Interviewer: The target is a tail assembly chaperone: MSSKSIEDRKAALFARTSTPVLLQSAATLEALSSPTADQRMVRAWTFDEIERRVGKITLDEEPEFERVYDETDSYLAALVALRPQLAK

The starting binder is a nanobody, numbered sequentially along its chain: QVQLVESGGGLVQAGGSLRLSCAASGLTLSIYATGWFRQAPGKEREFVAAIIFKSFTKYADSVKGRFTISRDNSKNTQYLQMNSLKPEDTAVYYCAASTRFRVLRVEDADYWGQGTQVTVSS

Designer: Every structure and binding outcome here comes from computation, not measurement.

Interviewer: In the binder's CDR2, I52 rests on the target's Y69, F53 on its A44, F47 and Y75, and F56 on its F65, E66, Y69 and Y75. What's I52F/F53Y/F56H likely to do to binding?

Designer: Likely diminish it greatly. No reliable pose emerges, so the cause is unclear. The starting design stays.

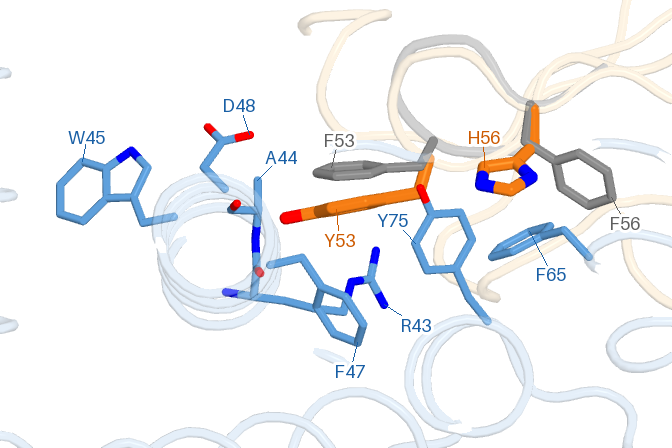
F53Y and F56H overlaid on the earlier pose near the target's F47, F65 and Y75, with old side chains gray, new ones orange and target residues blue. The close-ups each come from a single predicted structure, whose polar contacts are dashed; the text counts only contacts that most of the models share.

Interviewer: In CDR3, T99 touches the target's P35, R40 and R43, and F101 its R43, F47, Y69 and Y75. Claim: changing these and F56, in F56R/T99D/F101H, leaves binding about equal. True or false?

Designer: False; it's predicted to bind worse, with an uncertain placement. Putting charges at two packing positions may be costly.

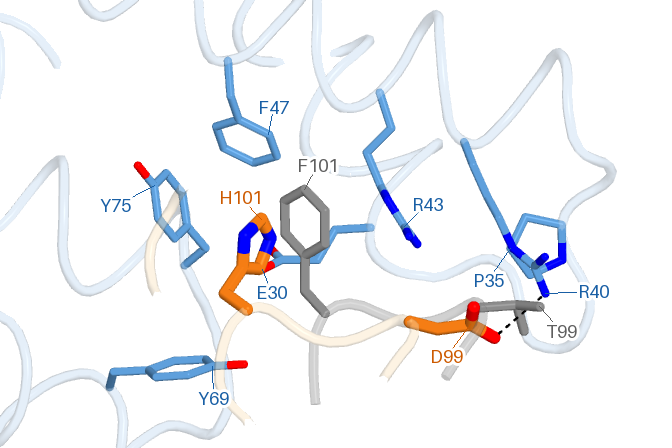
F101H and T99D near the target's P35, R40, R43 and F47.

Interviewer: CDR1's I31 lies against the target's R40, M41 and A44, and its backbone hydrogen-bonds to R43. Identify the impact of I31G/F56Y/T99D.

Designer: Predicted binding strength decreases, again without a trustworthy pose. Glycine gives up side-chain packing, but I can't separate that from the other substitutions.

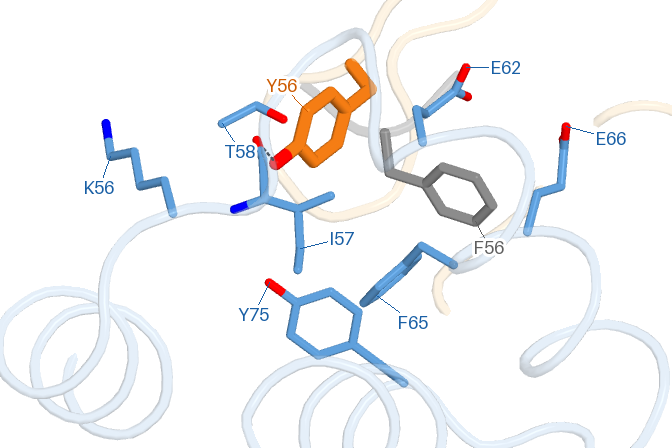
F56Y near the target's E62, F65, E66 and Y75.

Interviewer: K54 forms a salt bridge with the target's D48, while E107 has no lasting contact. How's binding affected by I31E/F53W/K54H/E107D?

Designer: Positively, in the prediction, making this the best design so far. W53 sits on the target's A44 and Y75, and H54 hydrogen-bonds to its D48. E31 only grazes the target's R40 and R43, and D107 stays uninvolved. The larger ring or an acid near arginines may help, though neither is isolated.

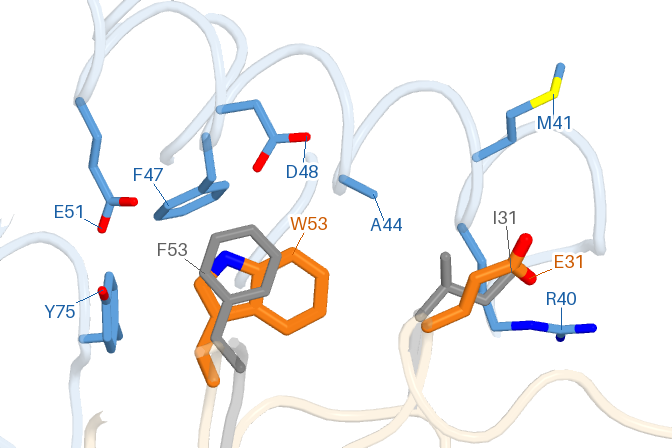
F53W and I31E near the target's R40, M41, A44 and Y75.

Interviewer: Take that W53, and F56 on the target's aromatic patch. With W53F/F56Y, is binding tightened or loosened?

Designer: Loosened, by the look of the model. F53 meets the target's F47 and Y75, but Y56 keeps only its F65. That lost packing may outweigh gains elsewhere, including a hydrogen bond from S55 to the target's E51.

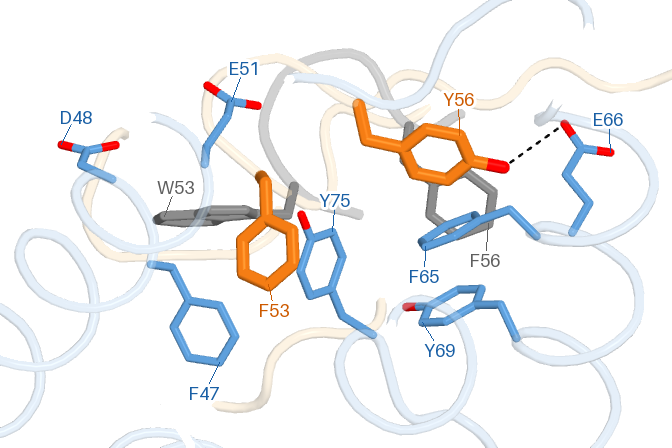
F56Y and W53F near the target's F47, F65, Y69 and Y75.

Interviewer: Y32 packs against and hydrogen-bonds to the target's R40, F101 lies among its aromatics, and R102 pairs with its D73. Could Y32N/F101N/R102K give a tighter hold?

Designer: Yes, a much tighter predicted hold, and this becomes the best design so far. N32 and K102 preserve the hydrogen bond and salt bridge. N101 keeps a backbone bond to the target's Y69 and adds hydrogen bonds to its E30 and D73 backbone. E31 also settles onto the target's M41 and A44. A small amide may suit the polar groups around position 101, though the three substitutions share the credit.

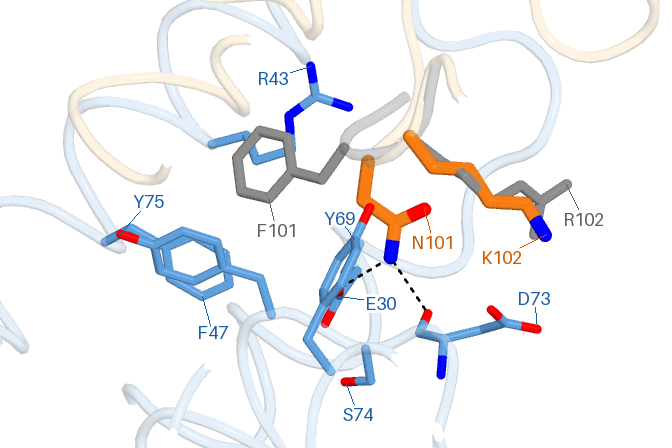
F101N and R102K near the target's E30, Y69 and D73.

Interviewer: L27 brushes the target's R40, R100 rests on its S33, and L104 on its Y69. Adding position 56, what's L27I/F56Y/R100Q/L104F likely to do?

Designer: Likely diminish binding. Q100 hydrogen-bonds to the target's backbone at L32 and S33, and F104 still meets its Y69. However, I27 has no stable contact, Y56 loses the target's E66, and K58 leaves its Y69. Those losses may outweigh the new bonds.

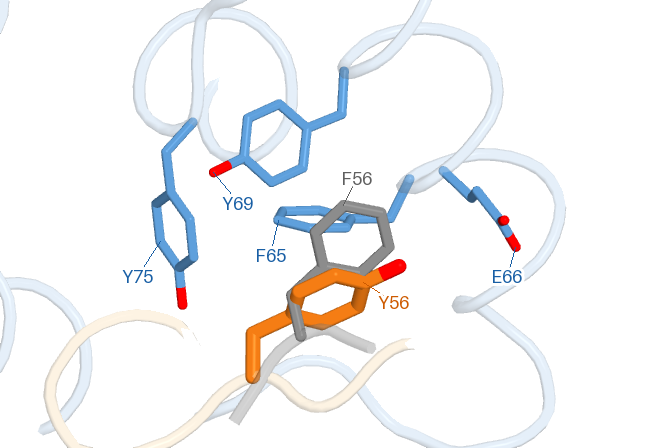
F56Y near the target's F65, E66, Y69 and Y75.

Interviewer: Claim: L27F/R100Y, at those same contacts with the target's R40 and S33, binds about as well as the best design so far. True or false?

Designer: False; it's predicted to bind far worse. F27 still just brushes the target's R40, while Y100 leaves its S33 and skims R43. Neither ring finds a surface to cover, though that hardly explains so large a drop.

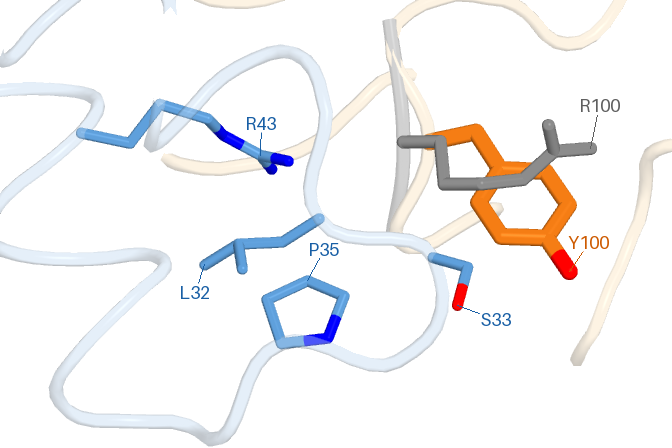
R100Y near the target's L32, S33, P35 and R43.

Interviewer: E31 now lies on the target's M41 and A44, with a backbone bond to R43, and F56 remains on the aromatic patch. Identify the impact of E31V/F56K.

Designer: Predicted binding strength decreases sharply. V31 keeps the backbone bond and packs against the target's R40 and A44, but the binder's K56 scarcely reaches the target's E62 and F65. A flexible, charged chain probably replaces a ring poorly here.

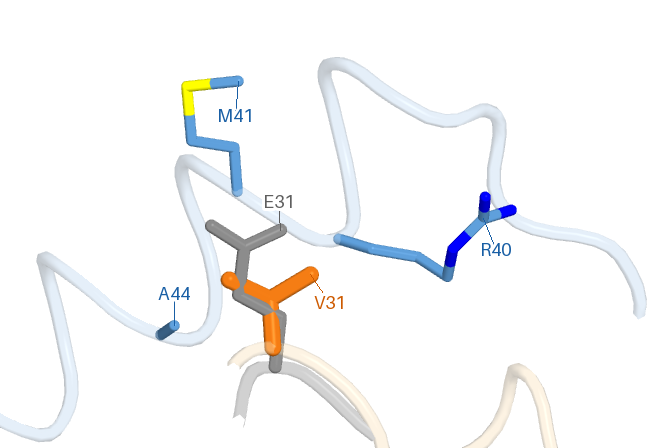
E31V near the target's R40, M41 and A44.

Interviewer: K58 lies along the target's Y69 and forms salt bridges with its E66 and D70. How's binding affected by F56Y/K58R?

Designer: Negatively, according to the model. R58 keeps both bridges but leaves the target's Y69, and Y56 retains only its F65. N101 also loses its bonds to the target's E30 and D73, so the disturbance seems to spread into CDR3.

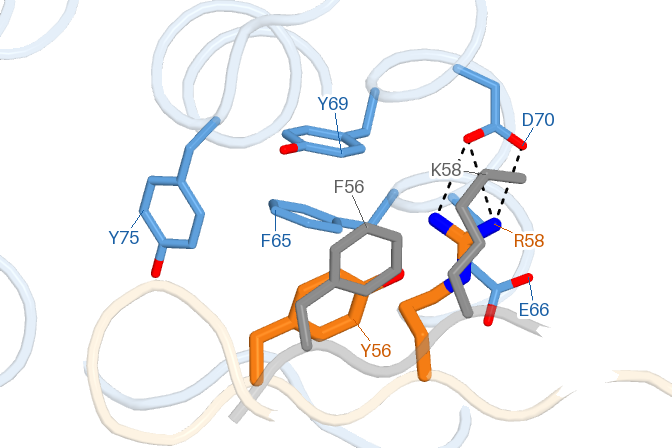
F56Y and K58R near the target's F65, E66, Y69 and D70.

Interviewer: Return to F56 on the aromatic patch and T99 on the target's P35 and R40. With F56A/T99Q, is binding tightened or loosened?

Designer: Greatly loosened, going by the prediction. A56 reaches only the target's F65, and Q99 loses its P35 while keeping the backbone bond to R43. Alanine probably leaves too much of the patch uncovered.

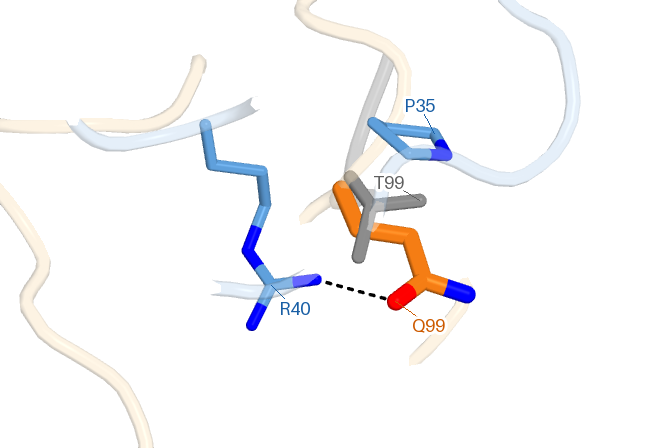
T99Q near the target's P35 and R40.

Interviewer: Could L27F/F56Y, changing the light touch on the target's R40 and the ring on its aromatic patch, give a tighter hold?

Designer: No, a much looser predicted hold. F27 remains marginal, while Y56 shifts toward the target's E62 and off its Y69 and Y75. The extra hydroxyl may fit poorly, since every mutant with Y56 fares worse, although it never comes alone.

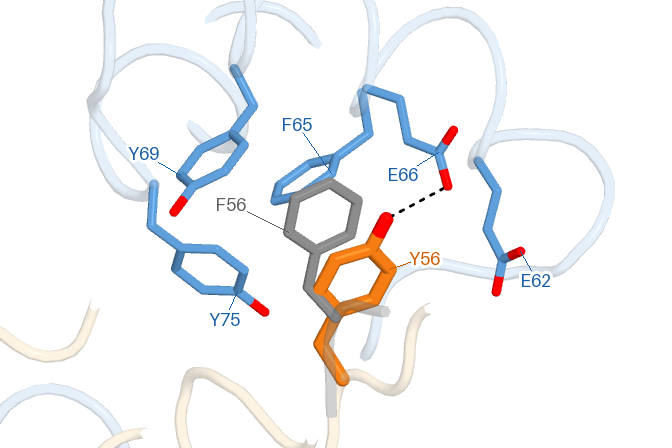
F56Y near the target's E62, F65, E66, Y69 and Y75.

Interviewer: E31, T99 and R100 cover the target's stretch from S33 to A44. What's E31V/T99A/R100K likely to do?

Designer: Likely diminish binding. V31 and A99 maintain their packing and backbone bonds, but K100 only skims the target's S33 and R43, and L104 leaves its Y69. Losing arginine's broad tip, or an acid beside the target's arginines, could be responsible.

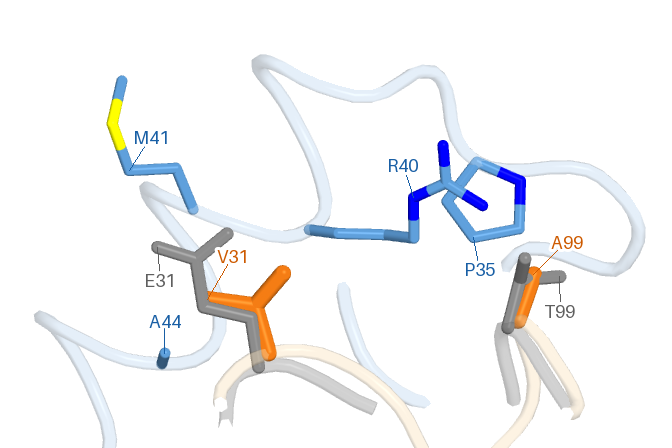
E31V and T99A near the target's P35, R40, M41 and A44.

Interviewer: K58 bridges to the target's E66 and D70, and R100 rests on its S33. Claim: K58M/R100Q binds about as well as the best design so far. True or false?

Designer: False; predicted binding is far worse. Q100 hydrogen-bonds to the target's S33 backbone, and M58 keeps lysine's packing but cannot form its salt bridges. Although K64 now pairs with the target's E66, those acids probably favor a positive charge at 58.

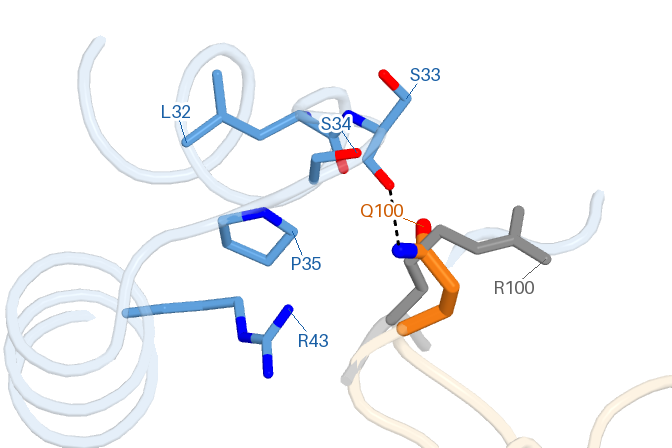
R100Q near the target's L32, S33, P35 and R43.

Interviewer: I52 now only grazes the target's Y69 and Y75, while F56 covers its F65, E66, Y69 and Y75. Identify the impact of I52Y/F56H.

Designer: Predicted binding strength increases, giving a new best design so far. Y52 makes little contact, but H56 packs on all three target aromatics and hydrogen-bonds to its E66. H54 gains the target's F47 and a bond to its Y69, although N101 loses its bond to the target's E30. Histidine may work by combining a flat ring with a hydrogen-bond donor. It also appears in the first mutant, which fares much worse, so its neighbors seem to matter.

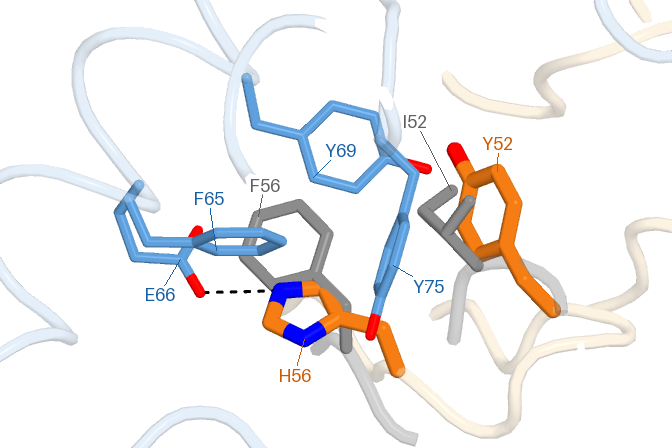
F56H and I52Y near the target's F65, E66, Y69 and Y75.

Interviewer: E31 holds the target's M41, R43 and A44, and K102 pairs with its D73. How's binding affected by E31P/K102I?

Designer: Very negatively, in the model, and the binder adopts another pose. P31's backbone bonds to the target's K56, and I102 lies against its I57, E62, F65 and Y75. Proline lacks a backbone NH and isoleucine lacks a charge, so two anchors are probably lost together.

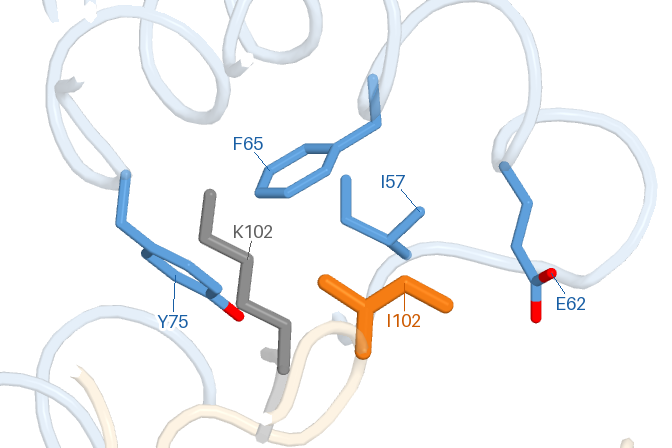
K102I near the target's I57, E62, F65 and Y75, with the old binder overlaid on the new pose.

Interviewer: L27 brushes the target's R40, E31 lies on its M41 and A44, and H54 and H56 cover its aromatics, bonding to Y69 and E66. With L27A/E31D/H54L/H56R, is binding tightened or loosened?

Designer: Loosened a great deal, by the look of the prediction, with no dependable pose. Removing both histidine rings is a plausible but unconfirmed cause.

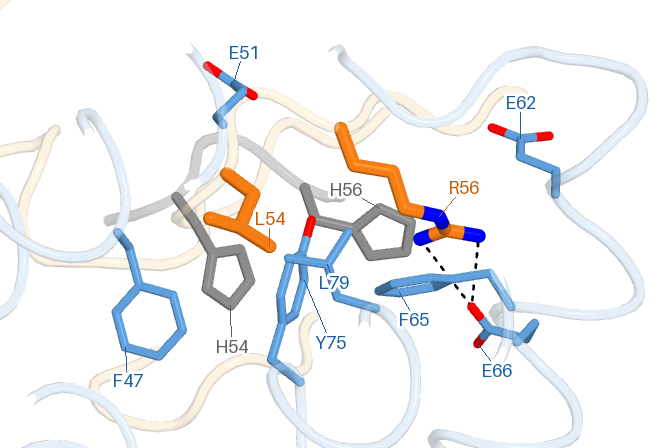
H56R and H54L near the target's F47, F65, E66 and Y75.

Interviewer: Which design is best overall?

Designer: The one carrying I31E/Y32N/I52Y/F53W/K54H/F56H/F101N/R102K/E107D. It has a confidently modelled interface and is predicted to bind far better than the start: QVQLVESGGGLVQAGGSLRLSCAASGLTLSENATGWFRQAPGKEREFVAAIYWHSHTKYADSVKGRFTISRDNSKNTQYLQMNSLKPEDTAVYYCAASTRNKVLRVDDADYWGQGTQVTVSS

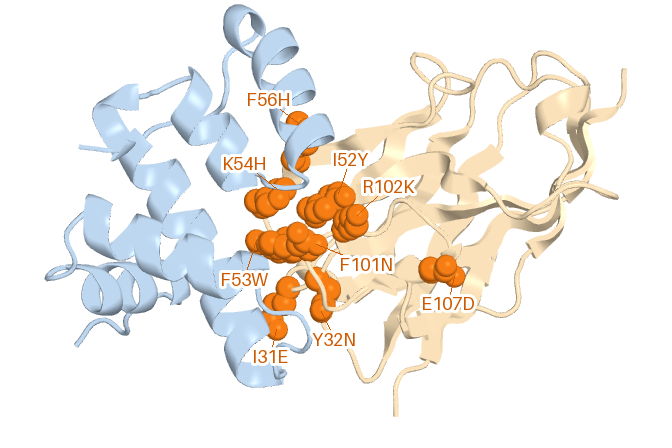
The final complex, with the target pale blue, the binder pale orange and side chains that differ from the start as orange spheres.

Interviewer: What does this target want from a binder?

Designer: The predictions favor rings in CDR2: tryptophan at 53 against the target's R43, A44 and F47, and histidines at 54 and 56 that cover its aromatics while hydrogen-bonding to Y69 and E66. They favor positive charges at 58 and 102, facing the target's D70 and D73, and small amides at 32 and 101, bonding to its R40 and D73 backbone. E31 and T99 supply packing and backbone bonds to the target's R43, and R100 rests on its S33.

They disfavor tyrosine, alanine or long positive side chains at 56, uncharged replacements at 58 or 102, proline or glycine at 31, aspartate at 99, and replacing L27 or R100. Because the substitutions all come in groups, these preferences are inferences from combinations.